A Nanobody on Limonene-1,2-Epoxide Hydrolase: Reading an Interface Change by Change

On one helix of this target sits a phenylalanine whose flat, greasy ring faces the binder, with a second phenylalanine, a leucine and an isoleucine close by. The target is limonene-1,2-epoxide hydrolase, a bacterial enzyme that opens the epoxide ring of limonene epoxide with water. The binder is a nanobody, a single antibody domain that makes contact through three loops, CDR1, CDR2 and CDR3. Structures and outcomes alike are computed here, not measured: they are a structural model's plausible but untested predictions.

Target sequence: MSNIPTVAAFIAAWGKQDIEEIMGFFAENAIYHNIPLDPVQGIEAVRQTITQFVTMGSAIEFDTHFIAEDANGVVLTERTDKFQIKEQWLELPVMGTFEFADGKITKWRDYFDIGQFQQQLAAINAAA
Starting nanobody sequence: QVQLQESGGGLVQAGGSLRLSCAASGSDFSNNIMGWYRQAPGKQRELLASIYANGLTEYADSVKDRFTISRDNAKNTVYLQINSLKPEDTAVYYCNSRPPLKRRNSDDYWGQGTQVTVSS

Structure prediction before any mutation:
């Protein structure tokens, strides 16, 4: 009944960097929307996006600060998503929403400041 | 200006090999997905191989036993080794670079392409 444990397991799969485990959480026609970008839809497009982020970090930690679920089973998270890149940590504050059907994620939206991501990545690359 | 420049194409006999190179300038591409595509006359551009920032590779089924993608981040360069070439491999080969968290459709960088022609 609650989808909170599913989101917690999904976040844990990112910490393991286990692409197949992560992909197992998505519905066939899932929409993954990093809000500053265009959304992607369907398992193939979602997989490519997931793989890009998983492979970018030598270590990944999605640190969940708050998690809640509404009456319709939509899960909301406030996180800091952390990626270790060239032995430095990129840390991105994120608000995320997760919509579900039949125990699978149908829509995942992450809200964040793309400028913070770009600035941190540029600084890491310049220092390397 | 960010630029991708392919090289290494040319005319080769069936069964031969070529090594394509794609040199990138104007930005650090170490965090990007790098890819090789090809387009034969009258056909759609097809993805052949991708290489992720950590070196993980993916290949189209049609080429996975004959082609090898690699990257050298110190040289900001990606390679495609193409072996056991067949006449149907004749195409323009394009290098592609996809940055993290950029708009996908118009935000990829593309090279101008290098012609590979396989004679029988």
């Amino acid at each position: 009944m609650s989808n909170i444990p599913t989101v917690a397991a999904f976040i844990a799969a990112w910490g393991k960097q286990d692409i197949e485990e992560i992909m197992g959480f998505f519905a066939e026609n899932a929409i993954y929307h990093n809000i500053p970008l265009d959304p992607v839809q369907g398992i193939e497009a979602v997989r490519q996006t997931i793989t890009q982020f998983v492979t970018m970090g030598s270590a990944i930690e999605f640190d969940t600060h708050f998690i809640a679920e509404d009456a319709n089973g939509v899960v909301l998270t406030e996180r800091t998503d952390k990626f270790q890149i060239k032995e430095q940590w990129l840390e991105l504050p994120v608000m995320g929403t997760f919509e579900f059907a039949d125990g699978k994620i149908t829509k995942w939206r992450d809200y964040f400041d793309i400028g913070q991501f770009q600035q941190q990545l540029a600084a890491i690359n310049a220092a390397a | 200006q960010v630029q991708l420049q392919e090289s290494g194409g040319g005319l080769v006999q069936a069964g031969g090999s070529l090594r394509l190179s794609c040199a990138a300038s104007g930005s650090d591409f170490s965090n990007n997905i790098m890819g090789w595509y090809r387009q034969a006359p009258g056909k759609q551009r097809e993805l052949l191989a991708s290489i992720y920032a950590n070196g993980l590779t993916e290949y189209a089924d049609s080429v996975k036993d004959r082609f090898t993608i690699s990257r050298d981040n110190a040289k900001n360069t990606v390679y495609l080794q193409i072996n056991s070439l067949k006449p149907e491999d004749t195409a323009v080969y394009y290098c592609n670079s996809r940055p993290p968290l950029k708009r996908r459709n118009s935000d990829d960088y593309w090279g101008q392409g290098t012609q590979v022609t396989v004679s029988s």

Residues are numbered sequentially along each chain, not by an antibody scheme. The phenylalanine of the opening is the target's Phe117. In the starting model, Leu101 of the binder's CDR3 packs against it and against the target's Leu37, Phe53, Phe112 and Ile114, while the neighbouring Pro100 covers Met56 and Phe117. CDR1 lies nearer the target's Lys86, Leu121 and Asn125, and CDR2 rests on the helix carrying Thr51, Gln52 and Thr55. Each mutant below is built on the working design, the best predicted binder so far, and compared with it.

The first mutant is I33N. Ile33, in CDR1, packs on the target's Gln52, and the change replaces its greasy side chain with a polar amide. I33N in the binder, when compared with the working design, produces much looser predicted binding. The model no longer places the nanobody reliably, so there are no new contacts to read. A likely reason is that asparagine gives up the greasy surface that isoleucine lays against the glutamine. The starting design remains the working design.

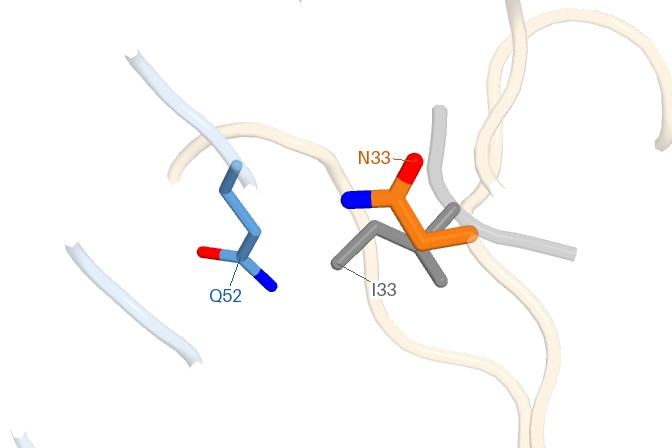
Close-up of I33N beside the target's Gln52, with the old side chain in gray, the new one in orange and the target's residue in blue. Only one of the repeated predictions is pictured each time, with dashes for its possible hydrogen bonds; only those that persist from model to model count as bonds in the text.

The next mutant is N54T + L101W. Asn54, in CDR2, packs on the target's Thr55; Leu101 fills the greasy site around Phe117. Threonine is a modest swap, whereas tryptophan is far larger than leucine. Once the two changes are introduced, the binder becomes a much weaker binder by prediction, again without a dependable placement. Tryptophan may be too bulky for the space leucine occupies, but the changes come together and neither can be blamed alone. The working design stays as it is.

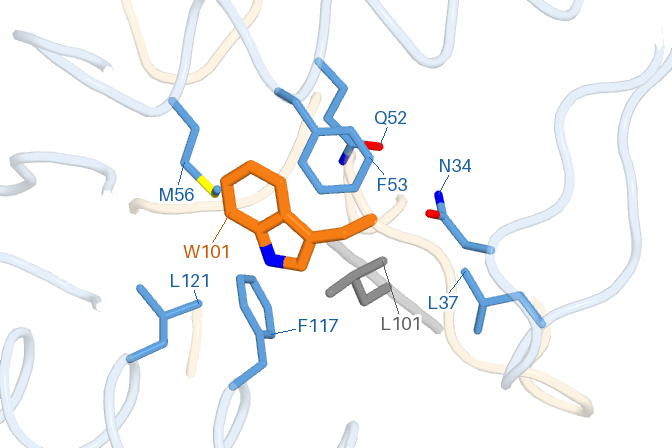
Close-up of L101W laid onto the earlier design's pose, near the target's Leu37, Phe53, Met56 and Phe117.

D28S tests a charge. Asp28, in CDR1, forms a salt bridge with the target's Lys86 and also packs on Asn125. Serine is smaller and uncharged. Note on D28S: predicted binding goes down, and by a large margin, with the complex no longer modelled with confidence. The simplest inference is that serine cannot replace the attraction between aspartate's negative charge and the lysine's positive one. The change is dropped.

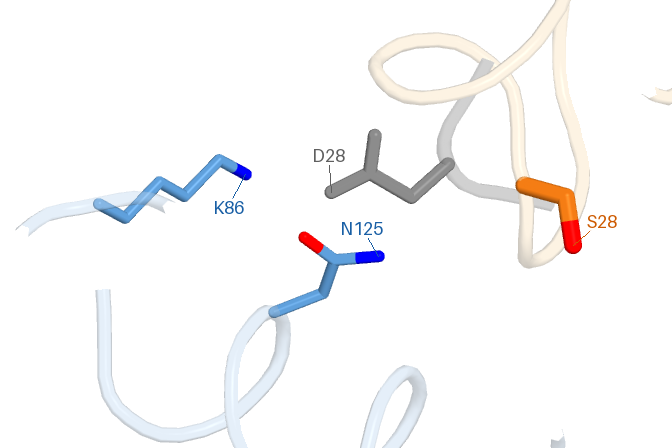
Close-up of D28S laid onto the earlier design's pose, near the target's Lys86 and Asn125.

I33L returns to CDR1, where Ile33 still packs on the target's Gln52. Leucine has the same number of atoms and the same greasy character, but branches at a different point. With I33L, the binder appears in the model to bind the target more tightly. Leu33 now packs on Gln48 as well as Gln52, so the gain probably reflects broader contact along the helix with no loss of greasy character. I33L is carried forward.

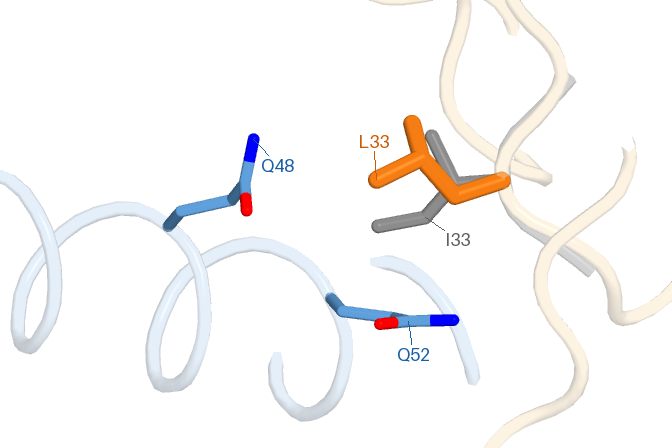
Close-up of I33L near the target's Gln48 and Gln52.

N54V takes up the CDR2 position by itself. Asn54 packs on the target's Thr55, and valine trades its polar amide for a compact greasy group. Binding-wise, the N54V variant is predicted to be badly impaired, and the model finds no trustworthy arrangement of the two proteins. Losing a polar group beside a threonine may contribute, but one modest contact hardly accounts for so large a drop. Asn54 stays.

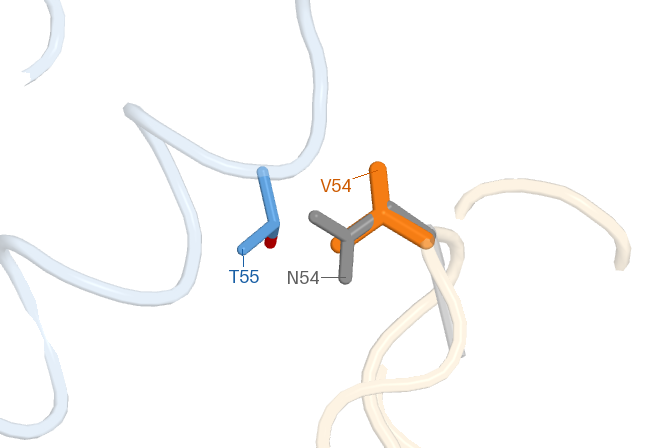
Close-up of N54V laid onto the earlier design's pose, near the target's Thr55.

D28S + L101Y pairs a change already seen with a new one. Asp28 holds its salt bridge to the target's Lys86, and Leu101 its greasy contacts with Leu37, Phe53, Phe112, Ile114 and Phe117. Tyrosine brings a ring and a polar hydroxyl to that second site. Per the model, D28S + L101Y appears to compromise binding severely, and the placement is lost. D28S alone was already predicted to be very harmful, so this mutant says little about tyrosine itself. Neither change is kept.

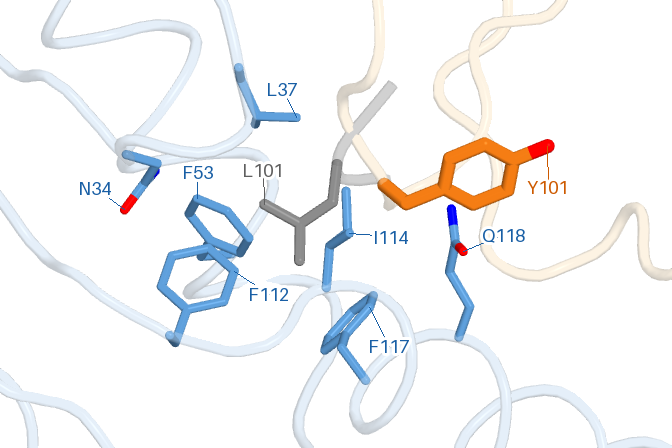
Close-up of L101Y laid onto the earlier design's pose, near the target's Leu37, Phe53, Phe112, Ile114 and Phe117.

N31V concerns another CDR1 residue. Asn31 packs on the target's Leu121 and hydrogen-bonds to Asn125; valine can do the first but not the second. N31V in the binder, when compared with the working design, produces tighter predicted binding. Val31 keeps Leu121 and adds Met56 and Ile85, while the hydrogen bond to Asn125 disappears, as does one from the binder's Ser30 to Lys86. The inference is that greasy contact with three greasy neighbours outweighs the lost polar links. N31V joins I33L in the working design.

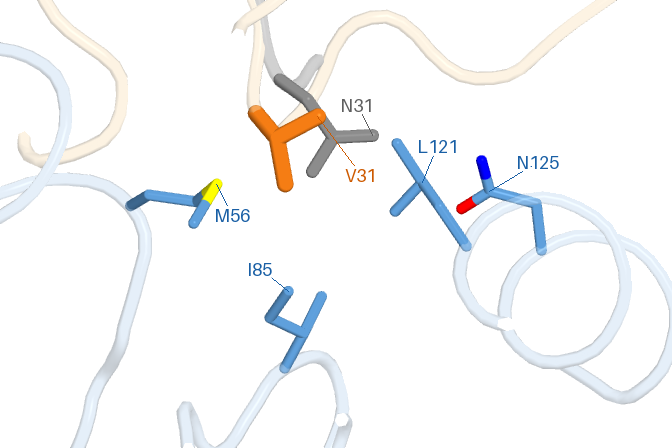
Close-up of N31V near the target's Met56, Ile85, Leu121 and Asn125.

L56T moves to CDR2. Leu56 packed on the target's Thr55 in the starting model, but in the working design it only grazes Thr51. Threonine is smaller and more polar. Once L56T is introduced, the binder becomes neither a tighter nor a weaker binder, as far as the model can tell. Thr56 merely brushes Thr55. A side chain with so little contact probably has little to lose. The working design keeps Leu56.

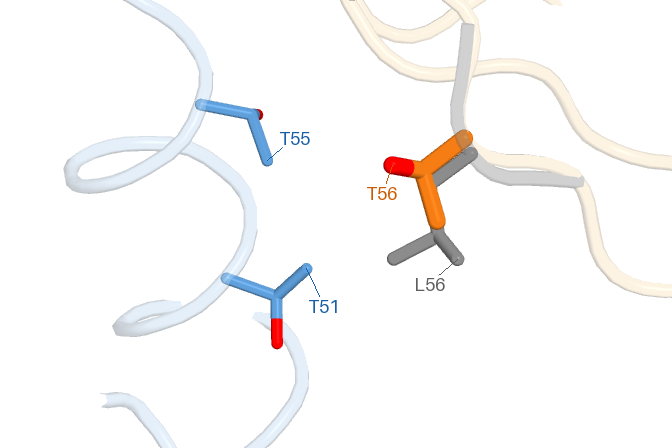
Close-up of L56T near the target's Thr51 and Thr55.

D28K + L101G makes two drastic changes. Asp28 still pairs with the target's Lys86 and packs on Asn125; Leu101 touches Asn34 in addition to its five greasy partners. Lysine reverses the charge at the first position, and glycine removes the side chain at the second. Note on D28K + L101G: predicted binding goes down, again heavily, and no reliable complex emerges. Like charges repel and an empty site makes no greasy contact, so either change could plausibly do harm, but their shares cannot be separated. Both are rejected.

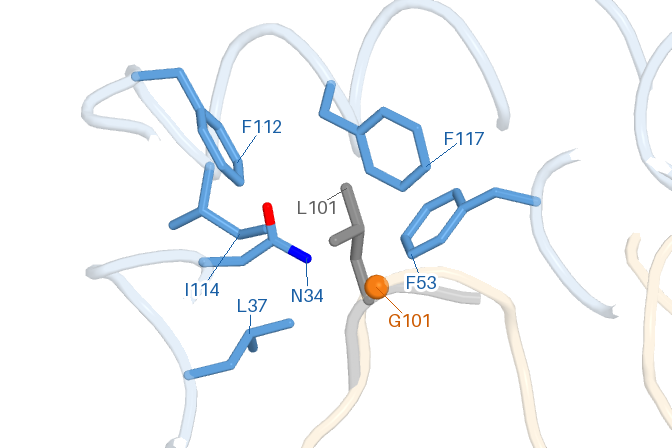
Close-up of L101G near the target's Leu37, Phe53, Phe112, Ile114 and Phe117.

P100Y turns to the proline beside Leu101. Pro100 packs on the target's Met56 and Phe117, and tyrosine offers a much larger aromatic surface. With P100Y, the binder appears in the model to bind the target far less tightly. Yet Tyr100 keeps both contacts and adds Leu121. The losses lie elsewhere: Asp28 no longer pairs with Lys86, and Leu101 no longer packs on Phe112. A larger side chain may gain its own contacts at its neighbours' expense. Proline remains.

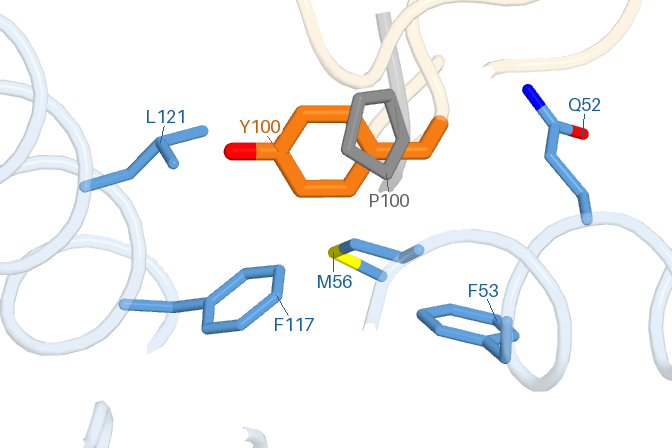
Close-up of P100Y near the target's Met56, Phe117 and Leu121.

P100F makes a similar substitution without the hydroxyl, again replacing a proline that rests on the target's Met56 and Phe117. Binding-wise, the P100F variant is predicted to be strongly impaired. Phe100 touches Gln52, Phe53, Met56 and Phe117, more than proline does. But the Asp28 salt bridge, the backbone hydrogen bond from the binder's Arg98 to Gln52, and Leu101's contact with Phe112 all vanish. Bulk again seems the likeliest problem, since removing the hydroxyl brings no rescue. The working design is unchanged.

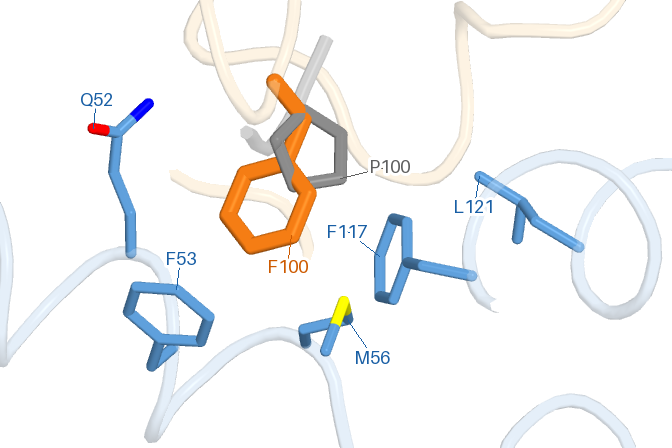
Close-up of P100F near the target's Gln52, Phe53, Met56 and Phe117.

P100Q tries a polar, flexible chain in place of the same proline, with its contacts to the target's Met56 and Phe117. Per the model, P100Q appears to compromise binding, once more by a wide margin. Gln100 gains a hydrogen bond to the backbone of Gln52 and packs on Gln52 and Met56, but it gives up Phe117, and Leu101 again loses Phe112. All three replacements are larger than proline, and all three cost that same neighbouring contact, which suggests that compactness matters here. Pro100 stays.

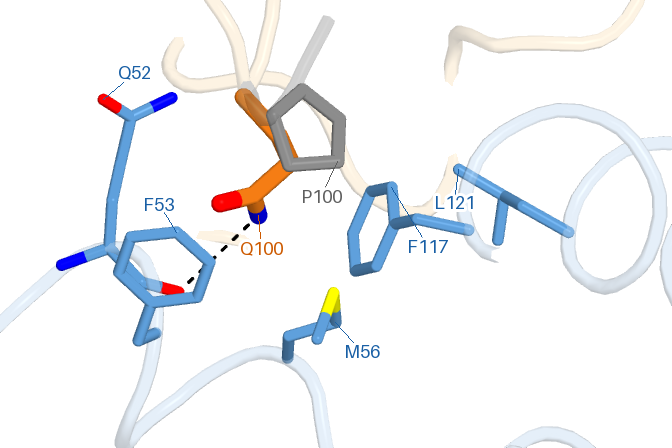
Close-up of P100Q near the target's Gln52, Met56 and Phe117.

R103P moves further along CDR3. Arg103 packs on the target's Ile114, a greasy partner for a charged side chain. Proline is shorter and uncharged. R103P in the binder, when compared with the working design, produces tighter predicted binding. Pro103 itself only skims Ile114 and Gln118, but the binder's next residue, Arg104, gains a hydrogen bond to the backbone of the target's Leu37. That new link may explain part of the gain. R103P is carried forward with N31V and I33L.

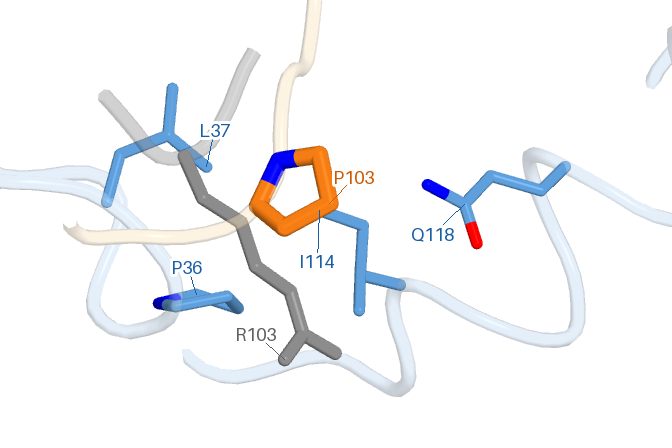
Close-up of R103P near the target's Pro36, Leu37, Ile114 and Gln118.

L101M + K102L changes two neighbours in CDR3. Leu101 packs on the target's Leu37, Phe53, Phe112, Ile114 and Phe117, while Lys102 lightly touches Leu37 and Ile114. Methionine is greasy like leucine but longer and unbranched; leucine removes the charge of lysine. Once both are introduced, the binder becomes a tighter binder by prediction. Met101 keeps all five partners, Leu102 just reaches Leu37, and a salt bridge between the binder's Arg104 and the target's Asp38 is lost. These contacts do not explain the improvement, nor show which change brings it. Both are carried forward.

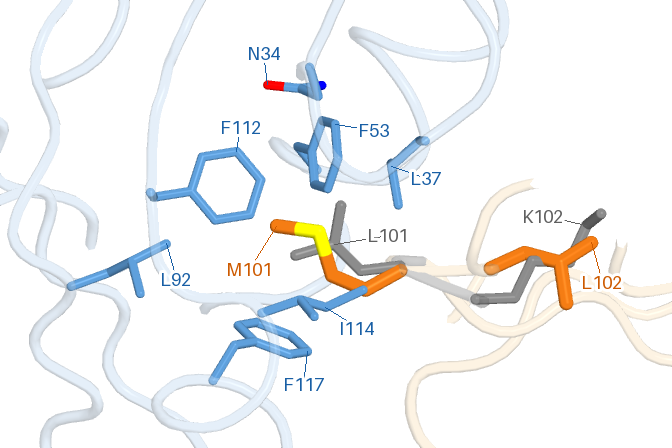
Close-up of L101M + K102L near the target's Leu37, Phe53, Phe112, Ile114 and Phe117.

D28Y revisits CDR1 in this altered setting, where Asp28 packs on the target's Asn125 but no longer shows a salt bridge to Lys86. Tyrosine is large, aromatic and uncharged. Note on D28Y: predicted binding goes down, plainly, though less than in the earlier mutants at this position. Tyr28 exchanges Asn125 for the greasy Leu121. A negative charge may still help in the neighbourhood of a lysine even without a direct pairing, but the contacts do not settle the matter. Asp28 is retained.

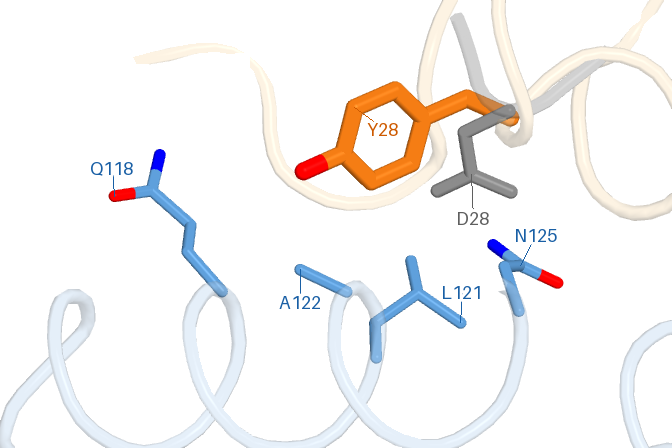
Close-up of D28Y near the target's Gln118, Leu121, Ala122 and Asn125.

R98F examines the start of CDR3. Arg98 makes a hydrogen bond to the target's Gln52 through its backbone, so the side chain is not what forms that link. Phenylalanine replaces a long charged chain with a bulky ring. With R98F, the binder appears in the model to bind the target less tightly. The backbone bond survives, but Met101 loses Leu37, and Arg104 loses a backbone-to-backbone hydrogen bond with Pro36. The ring may disturb the rest of the loop. The change is not kept.

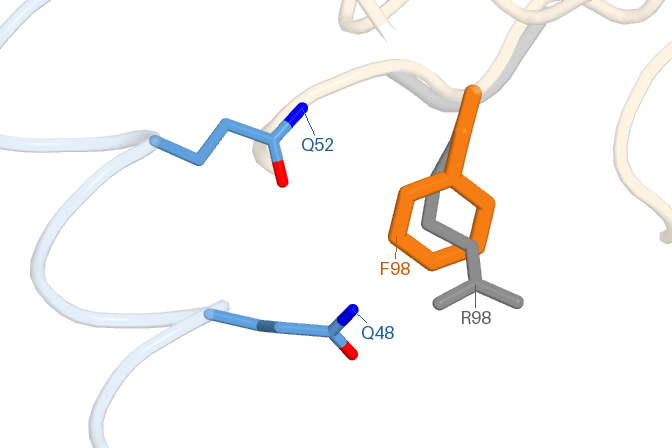
Close-up of R98F near the target's Gln48 and Gln52.

R98K keeps the positive charge at the same position, where Arg98 again offers its backbone to the target's Gln52. Binding-wise, the R98K variant is predicted to be unchanged. Lys98 makes the same backbone hydrogen bond, and no other contact is seen to shift. Lysine resembles arginine in charge and flexibility, which probably explains why the swap is tolerated. With nothing gained, the working design keeps arginine.

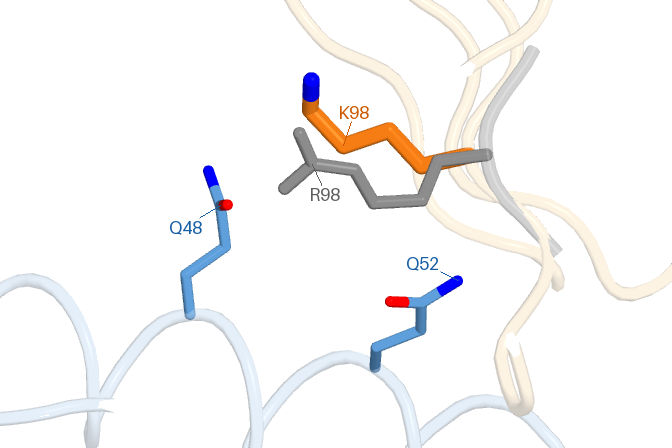
Close-up of R98K near the target's Gln48 and Gln52.

D28Y + L33K combines the earlier tyrosine with a charged residue at position 33. Asp28 packs on the target's Asn125, and Leu33 on Gln48 and Gln52. Per the model, D28Y + L33K appears to compromise binding, by a plain margin. Tyr28 reaches Leu121 and Ala122, and the binder's Ser27 gains a backbone hydrogen bond to Asn125, but Lys33 scarcely meets Gln52. Lysine's charge may suit this greasy contact poorly; still, D28Y alone was already predicted to be harmful, so lysine's share remains open. Neither change is adopted.

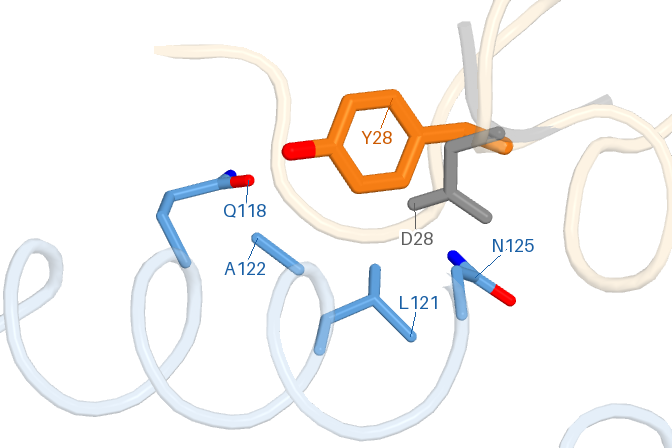
Close-up of D28Y, from the mutant D28Y + L33K, near the target's Gln118, Leu121, Ala122 and Asn125.

The best design is therefore the one carrying N31V, I33L, L101M, K102L and R103P, and it is predicted to bind far better than the starting nanobody.

Final nanobody sequence: QVQLQESGGGLVQAGGSLRLSCAASGSDFSVNLMGWYRQAPGKQRELLASIYANGLTEYADSVKDRFTISRDNAKNTVYLQINSLKPEDTAVYYCNSRPPMLPRNSDDYWGQGTQVTVSS

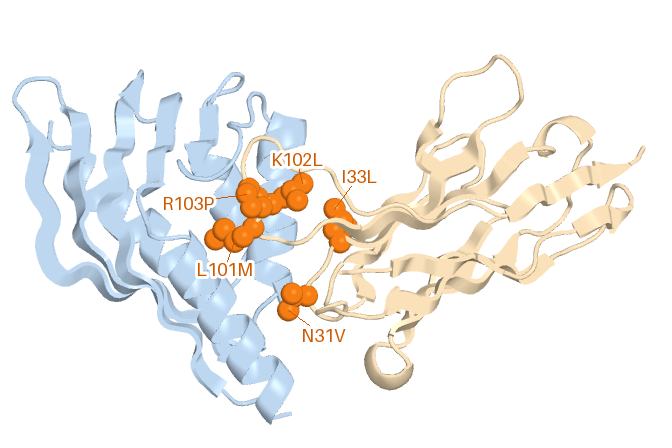
The whole final complex, with the target in pale blue, the binder in pale orange and the side chains that differ from the start as orange spheres.

What this target wants, as far as the predictions go, is a greasy core with well-chosen edges. The core is position 101, which meets Leu37, Phe53, Phe112, Ile114 and Phe117. Leucine and methionine both fill it; tryptophan, tyrosine and glycine appear only in failing pairs, so they are poor bets rather than proven faults. Beside it, position 100 favors compact proline: tyrosine, phenylalanine and glutamine all fare much worse, even when they add contacts of their own.

In CDR1, the predictions favor a greasy side chain at 31, facing Met56 and Leu121, and leucine at 33, against Gln48 and Gln52. Asparagine at 33 is best avoided, and lysine there is doubtful. Aspartate is the safest choice at 28: serine and tyrosine each weaken predicted binding when tried alone, and lysine fails in company. In CDR2, asparagine at 54 is worth keeping, since valine is costly and threonine fails alongside another change, while position 56 seems to tolerate leucine or threonine.

Further along CDR3, position 98 accepts arginine or lysine but not phenylalanine, while its backbone holds Gln52. Proline is favored over arginine at 103, and Arg104 reaches the loop at Ile35, Pro36 and Leu37 in the final model. Leucine at 102 is tested only together with methionine at 101, so its own value is unknown. The broader lesson is to judge a change by what its neighbours lose as well as by what the new side chain touches.